# Designing a minibinder against a plant anticodon-binding domain

The target was an anticodon-binding domain-containing protein from Mesangiospermae.

Target sequence: MFAILLEHYKGKWPFWLSPRQAIVCPVSEKSQAYGLKVRDLLHDAGYYVDADLSDRKIDKKVREAQLAQYNYILVVGEKEAVTGQVSVRVRDKAEHSVMNTEDLLTHFKAEIAAYH

Starting binder: GVIEELEEFIKKIEKENYDEEMIREFRILVRKVKNDGSEENRRELREFIRREGMNLYGENFERVKELLRRV

Computed backbone of the complex, before any changes:
């Protein structure tokens, strides 16, 4: 079953079927604790979410996350940690957005319901 | 102009935990265009921004896209 779907999607899974729905990328160690809180919030809500806790530079984390075909790349720096927000990058979309965690959860729920 | 705005942009992002080699190359390419605004130098800078700019996030991603259109 998964082999047939993998061939069809070429590893670019729609969000509702994705084994890599999101990855949280802290900009530095200063936002790592907040990044883990975001990852845990999404994980507890039932999503497949990773966190890149390496000491790599943020552009390297973003590049690796794009190569891995995560549906969502969630970047959090010190500003985001203070405001309770997340910088949101959607796979194959040219625009980025900023959301608080409540709005992000609402967005994910809508994407699942729409089979996106 | 756009070169001065790119110099200011580099100063901003060098404080934001981006890869040092990327920053150094960015600075070099901007300086090349500043010293010699040939189409070849501008093309090299545009190609660098297209490649590396996709790895930026938030307002830096939007800003570098705006600047790219003017190189």
């Amino acid at each position: 079953m998964f082999a047939i779907l993998l061939e069809h999607y070429k590893g670019k899974w729609p969000f509702w079927l994705s084994p890599r729905q999101a990855i949280v990328c802290p900009v530095s160690e200063k936002s790592q604790a907040y990044g883990l809180k975001v990852r845990d919030l999404l994980h507890d809500a039932g999503y497949y979410v990773d966190a890149d806790l390496s000491d790599r530079k943020i552009d390297k984390k973003v590049r690796e996350a794009q190569l891995a075909q995560y549906n969502y790349i969630l970047v959090v720096g010190e500003k985001e940690a203070v405001t309770g927000q997340v910088s949101v990058r959607v796979r194959d979309k040219a625009e980025h957005s900023v959301m608080n965690t409540e709005d992000l959860l609402t967005h994910f729920k809508a994407e699942i319901a729409a089979y996106h | 102009g756009v070169i001065e705005e790119l110099e200011e942009f580099i100063k901003k992002i060098e404080k934001e935990n981006y890869d040092e080699e990327m920053i150094r190359e960015f600075r070099i390419l901007v300086r090349k265009v500043k010293n010699d605004g040939s189409e070849e130098n501008r093309r090299e800078l545009r190609e660098f921004i297209r490649r590396e700019g996709m790895n930026l996030y938030g307002e830096n991603f939007e800003r570098v896209k705006e600047l790219l259109r003017r190189v």

Nothing here was measured: all structures and effects on binding are a model's predictions.

## 1. N55Y/F61Y

N55Y/F61Y left predicted binding about unchanged, so the starting binder remained the working design. In binder helix 3, Y55 kept the asparagine's contacts with target D59 and R63 and added V62, but gave up a hydrogen bond to Q66. In helix 4, Y61 stayed against target A94 and H96 and gained a hydrogen bond to the A94 backbone. Polar contacts elsewhere were both made and broken, so gains and losses may have cancelled.

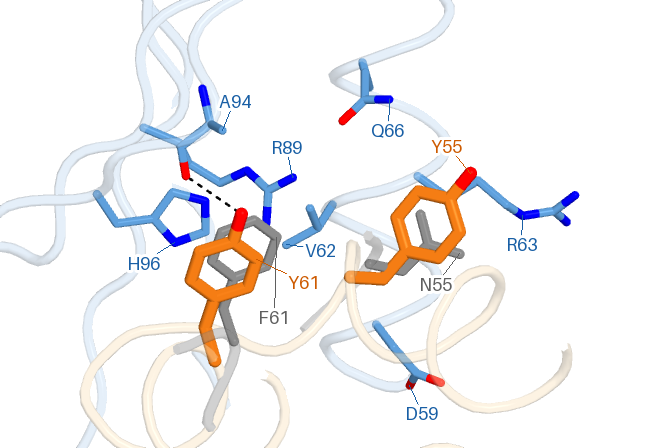
N55Y/F61Y near target D59, V62, R63, Q66, A94 and H96, with old side chains gray, new ones orange and target residues blue. Throughout, dashed lines are the polar contacts of just the one model drawn; some don't hold up in repeat predictions, and the text doesn't count them.

## 2. M54E/K65Y

M54E/K65Y was predicted to bind far more weakly and was discarded. The backbone of binder M54, in helix 3, had hydrogen-bonded to target Q66 and R89, while K65, in helix 4, had bonded to the target's A94 backbone. The variant could not be placed reliably, leaving its contacts unknown.

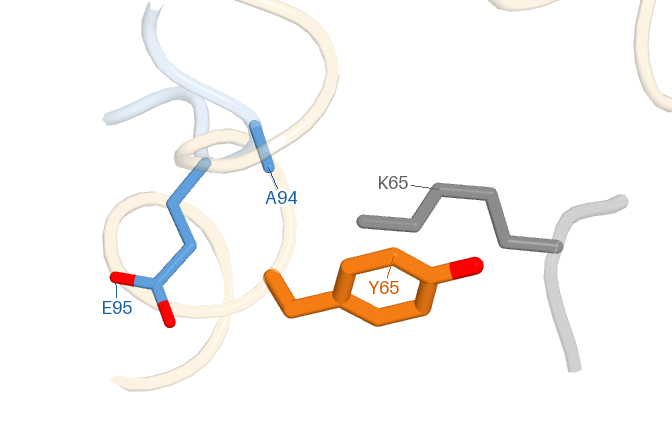
K65Y overlaid on the earlier pose, near target A94 and E95.

## 3. Y18L/M54D

With Y18L/M54D, predicted binding was much weaker, and the working design stood. Binder Y18, in the loop before helix 2, had rested against target I58 and D59. Leucine may cover that surface less well than an aromatic ring, but no dependable complex emerged, and the new charge at position 54 could also have been responsible.

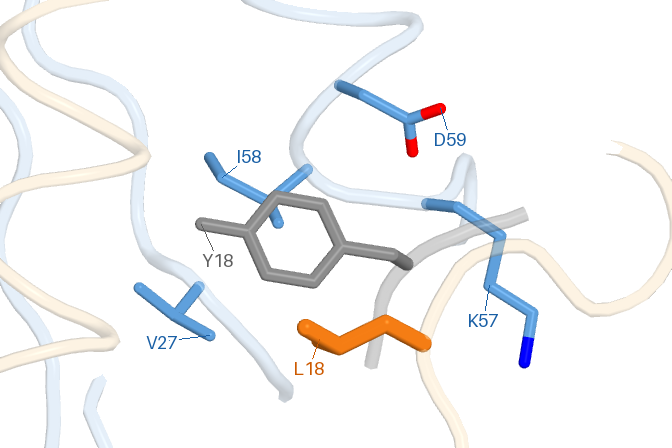
Y18L overlaid on the earlier pose, near target V27, K57, I58 and D59.

## 4. N17D/D19A/F61V

The variant N17D/D19A/F61V was predicted to bind far more weakly and was dropped. Binder loop residue N17 had hydrogen-bonded to target K57 and the backbones of V27 and I58; D17 traded this network for a salt bridge to K57. Binder A19 lost contact with target K57, and V61 with A94. The binder also shifted, taking its Y57 off target I58. New salt bridges apparently could not make up for the disturbed fit.

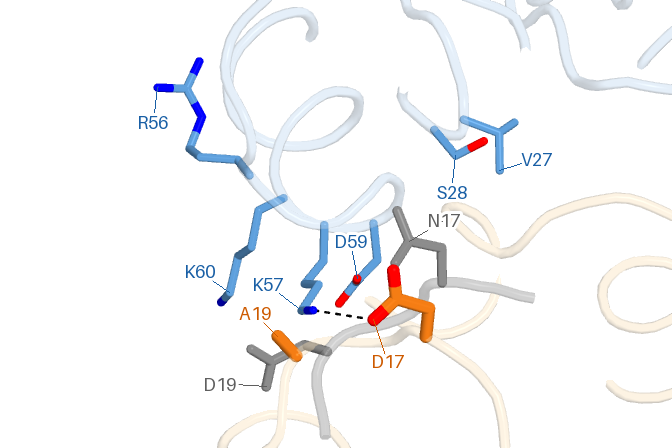
N17D/D19A beside target V27, K57, D59 and K60.

## 5. M54E

On its own, M54E made predicted binding much weaker and was not kept. Binder M54 had bonded to target Q66 and R89 through its backbone, which glutamate also has, and the variant gave no trustworthy placement. The contacts therefore did not explain why this replacement harmed the starting binder.

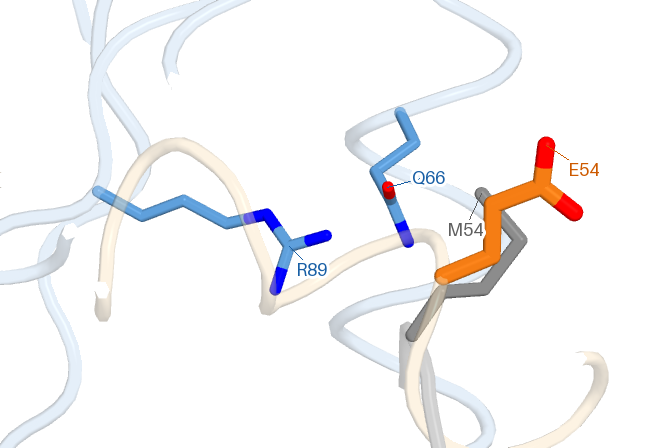
M54E overlaid on the earlier pose, near target Q66 and R89.

## 6. Y57V/F61Y

Y57V/F61Y was predicted to bind more tightly and became the working design. In the loop after binder helix 3, V57 kept the tyrosine's contacts with target I58 and V75 but no longer reached V27. Binder Y61 lay against target H96 and hydrogen-bonded to the A94 backbone, while binder K65's bond to A94 and the bonds to target Q66 disappeared.

A compact aliphatic side chain may suit the hydrophobic patch, and tyrosine's hydroxyl offers a backbone partner that phenylalanine lacks. This variant alone could not divide the credit.

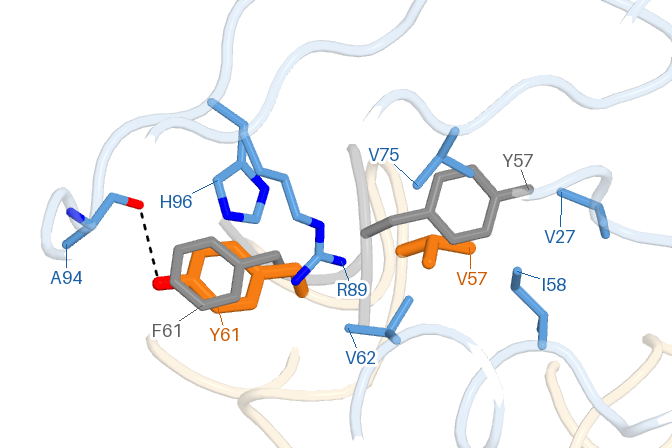
Y57V/F61Y with target V27, I58, V75, A94 and H96.

## 7. D19N/E20K/N55D

Predicted binding fell steeply with D19N/E20K/N55D, which was set aside. Binder D19 had lain against target K57 and K60, E20 had grazed K57, and N55 had touched D59 and R63. The variant's position was uncertain, but electrostatics offered a plausible reason: it removed acids near the target's lysines and added one near its aspartate.

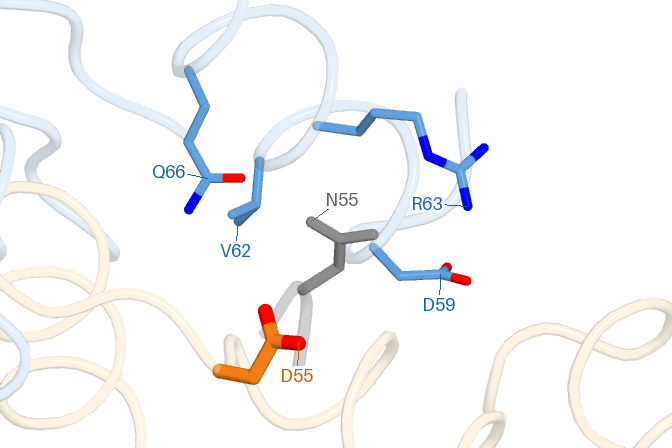
N55D overlaid on the earlier pose, near target D59, V62, R63 and Q66.

## 8. E52D/M54R

E52D/M54R, both in binder helix 3, was predicted to bind much more weakly and was rejected. Binder E52 had sat near the like-charged target D59, and aspartate kept that charge. Binder M54 had bonded to target R89 through its backbone, so an arginine there may have met repulsion. No reliable complex was available to check this.

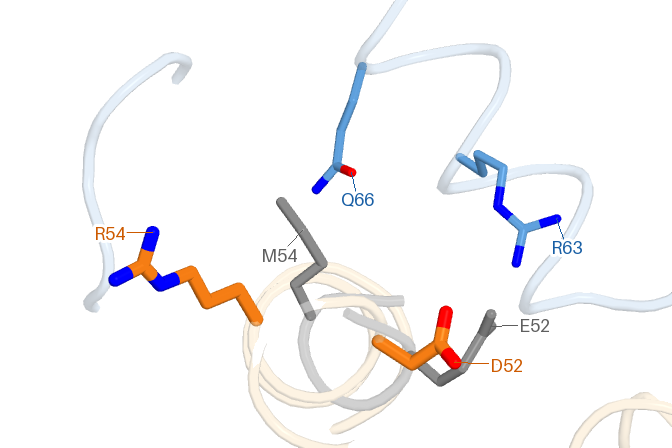
E52D/M54R overlaid on the earlier pose, near target R63 and Q66.

## 9. N17E/D19Q

After N17E/D19Q, the binder was predicted to bind far more weakly, and neither replacement was retained. Both lengthened side chains in the loop that had hydrogen-bonded to target V27, K57, I58 and D59. This close-fitting loop may need short polar residues, although the variant could not be positioned well enough to tell.

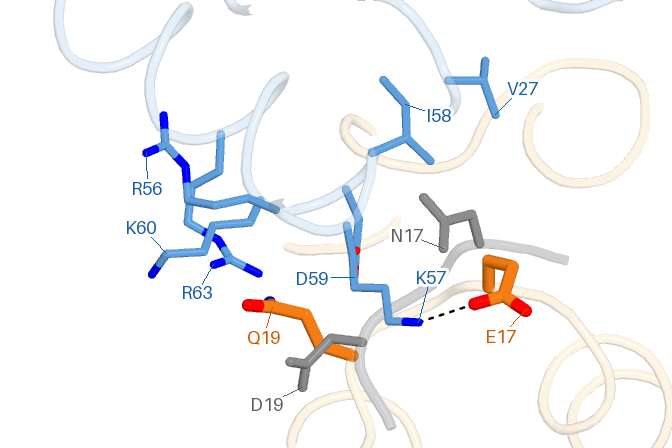
N17E/D19Q with target V27, K57, I58, D59 and K60.

## 10. N55Y

With N55Y, the binder was predicted to bind more tightly, and the replacement joined the working design. Binder N55 had touched target D59 and R63; tyrosine extended that contact to V62 and Q66, probably burying more of the target helix.

The new design differed from variant 1, which had brought no gain, only by Y57V. This suggested that valine at binder position 57 helped when Y55 and Y61 were present.

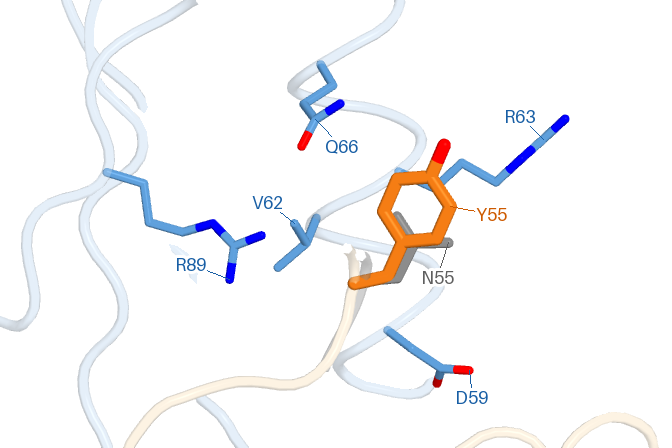
N55Y beside target D59, V62, R63 and Q66.

## 11. R63K

R63K made essentially no difference to predicted binding and was not adopted. At this position in binder helix 4, neither arginine nor lysine made lasting contact with the target, and the charge was preserved.

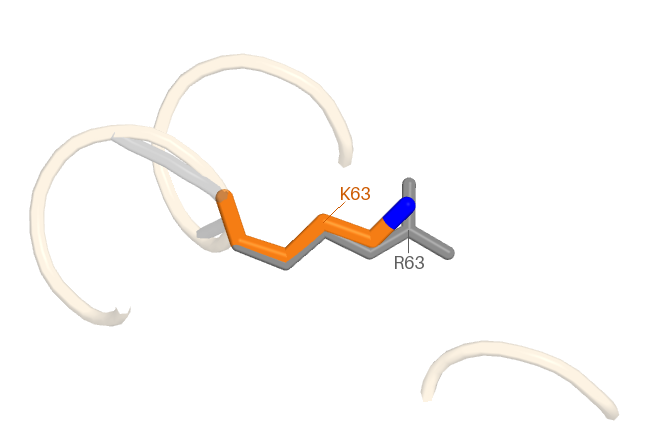
The binder's R63K, with no target residue near enough to be drawn.

## 12. M22R/Y61Q

M22R/Y61Q was predicted to bind far more weakly, leaving the working design as it was. Position 22, in binder helix 2, only brushed target D59 with either residue. Binder Q61 still touched target H96 and now hydrogen-bonded to it, but the bond to the A94 backbone was gone. Losing that bond or the ring may have outweighed a new salt bridge from binder D19 to target K60, though R22 could also have disturbed the binder itself.

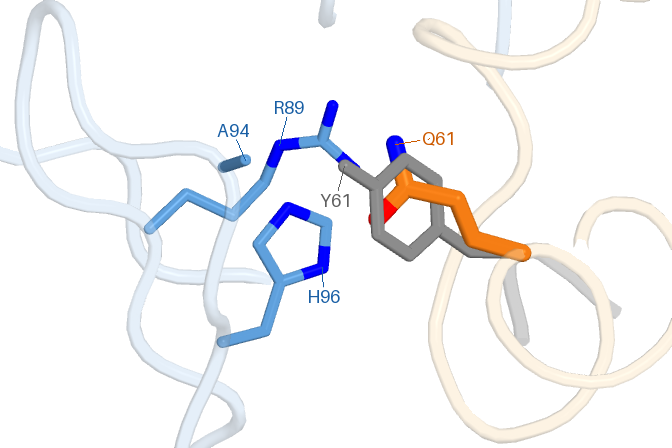
Y61Q near target R89, A94 and H96.

## 13. D19Q/Y55D/Y61S

For D19Q/Y55D/Y61S, the prediction was much weaker binding, and the variant was abandoned. It removed the binder rings that had covered the target helix around V62 and the loop at H96, along with the acid beside target K57 and K60. Any of these losses could have mattered; no clear binding arrangement remained to distinguish them.

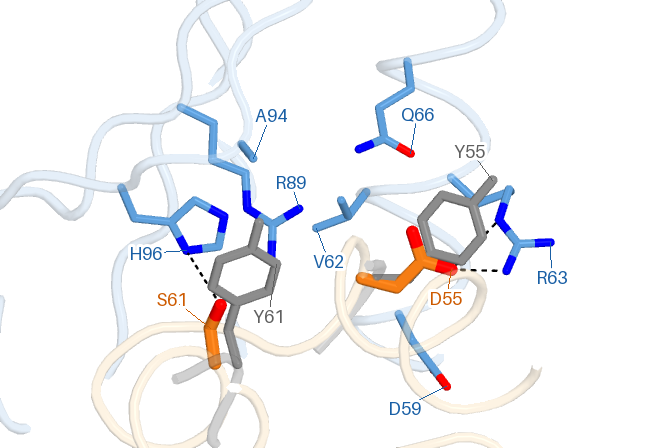
Y55D/Y61S with target D59, V62, R63, Q66, A94 and H96.

## 14. N17L/Y55K/V57W

N17L/Y55K/V57W was predicted to bind far more weakly and went no further. With its placement unresolved, only chemistry suggested reasons. Binder L17 could not form asparagine's side-chain hydrogen bonds, K55 brought positive charge near target R63, and W57 may have been too bulky where valine had met target I58 and V75.

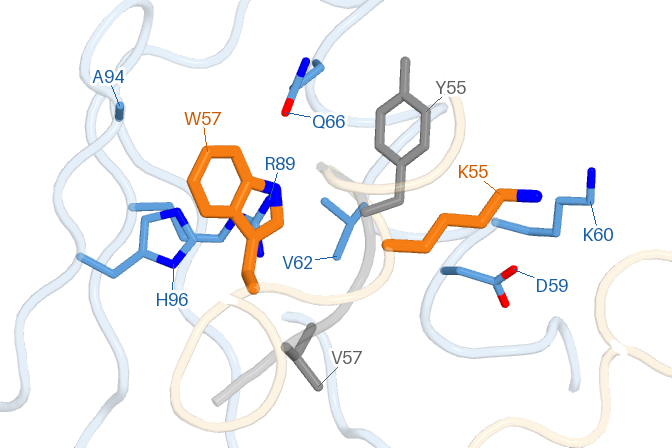
Y55K/V57W overlaid on the earlier pose, near target D59, V62, Q66 and R89.

## 15. E20D/Y55L/Y61F

The replacements E20D/Y55L/Y61F greatly weakened predicted binding and were not kept. Binder D20 lost a marginal contact with target K57, L55 no longer reached Q66, and F61 stayed against H96 without bonding to A94. Binder N17 also lost its hydrogen bond to target K57. Several modest losses seem to have added up.

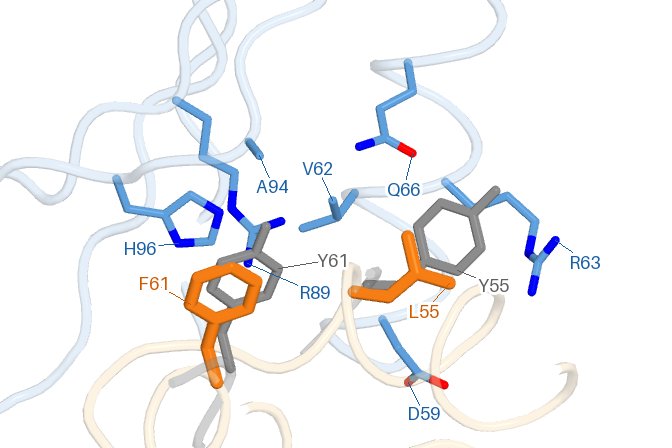
Y55L/Y61F with target D59, V62, R63, Q66, A94 and H96.

## 16. N17E/M54V

The binder carrying N17E/M54V was predicted to bind much more weakly and was discarded. Binder V54 preserved the backbone bond to target R89. Binder E17 kept its backbone bond to target I58 and formed a salt bridge with K57, but lost the hydrogen bond to V27, while binder D19 came away from K57. As in variant 4, a charge pair may have been a poor substitute for asparagine's bonds, though valine could also have strained helix 3.

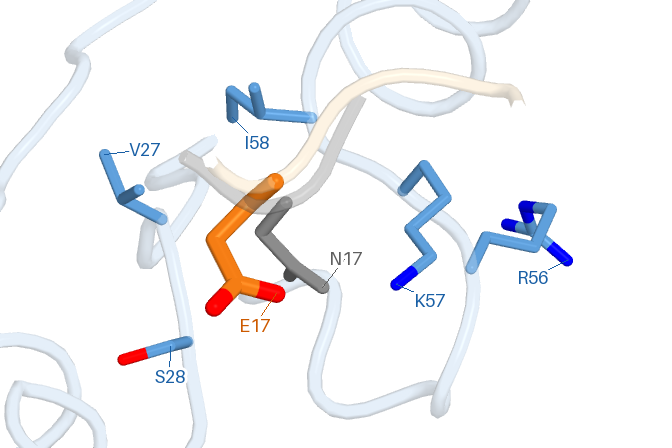
N17E beside target V27, S28, K57 and I58.

## 17. E16F/N17D

Much weaker binding was predicted for E16F/N17D, so the working design was unchanged. Binder loop residue E16 had skimmed target V27 and I58, whereas F16 made no persistent contact. Binder D17 paired with target K57 and kept the backbone bond to I58, but again the bond to V27 and binder D19's contact with K57 vanished. The recurring pattern pointed to position 17, although it was never changed alone.

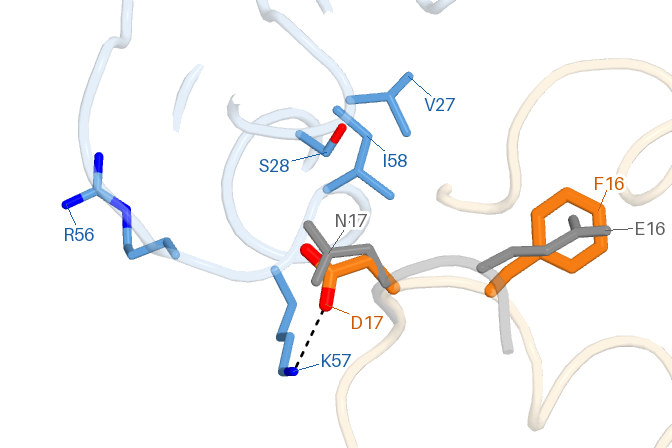
E16F/N17D beside target V27, S28, K57 and I58.

## 18. R31N/M54E/E59P

R31N/M54E/E59P was predicted to bind more tightly and became the working design. Binder positions 31, in helix 2, and 59, in helix 4, had no sustained target contact before or after, and E54 simply kept the backbone bond to target R89. The contacts did not explain the gain.

M54E had been very damaging in variant 5, so its effect apparently depended on the rest of the sequence. Proline near the start of helix 4 might have steadied the neighboring loop, or the earlier improvements might have made glutamate tolerable.

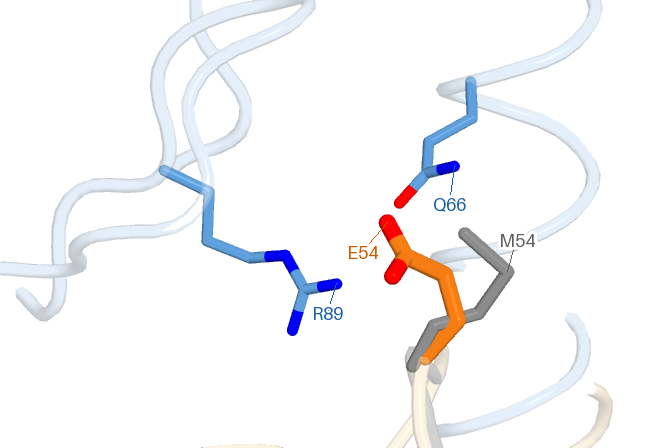
M54E near target Q66 and R89.

## What this target wants from a binder

The best design was variant 18, which carried R31N/M54E/N55Y/Y57V/E59P/F61Y and was predicted to bind far more tightly than the starting binder.

Final binder: GVIEELEEFIKKIEKENYDEEMIREFRILVNKVKNDGSEENRRELREFIRREGEYLVGPNYERVKELLRRV

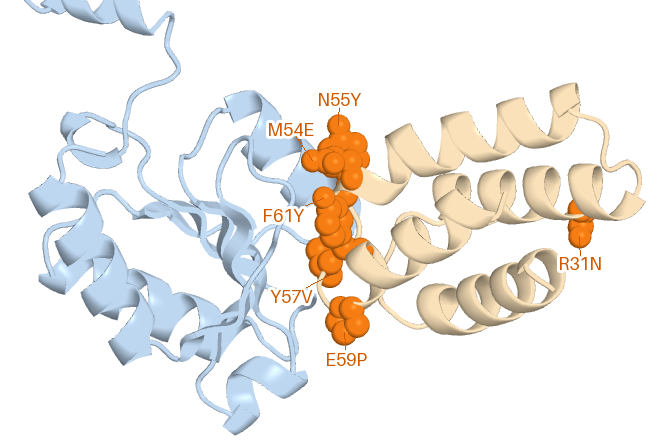
The final complex, with the target pale blue, the binder pale orange and side chains that differ from the start as orange spheres.

The predictions favored keeping the binder loop N17, Y18 and D19: an amide bonding to target V27, K57 and I58, a ring against I58 and D59, and a short acid beside K57 and K60. Every variant that altered these residues fared far worse, though each carried several replacements.

Elsewhere on the binder, they favored a broad aromatic Y55 across the target helix, a compact hydrophobic V57 against target I58 and V75, and Y61, able both to touch target H96 and to bond to the A94 backbone. Binder positions 54 and 56 held target R89 through their backbones, and a replacement at 54 succeeded only in the final combination.

The predictions disfavored combinations that traded N17's hydrogen bonds for a salt bridge, neutralized D19, removed the ring at 55 or 61, or put tryptophan at 57.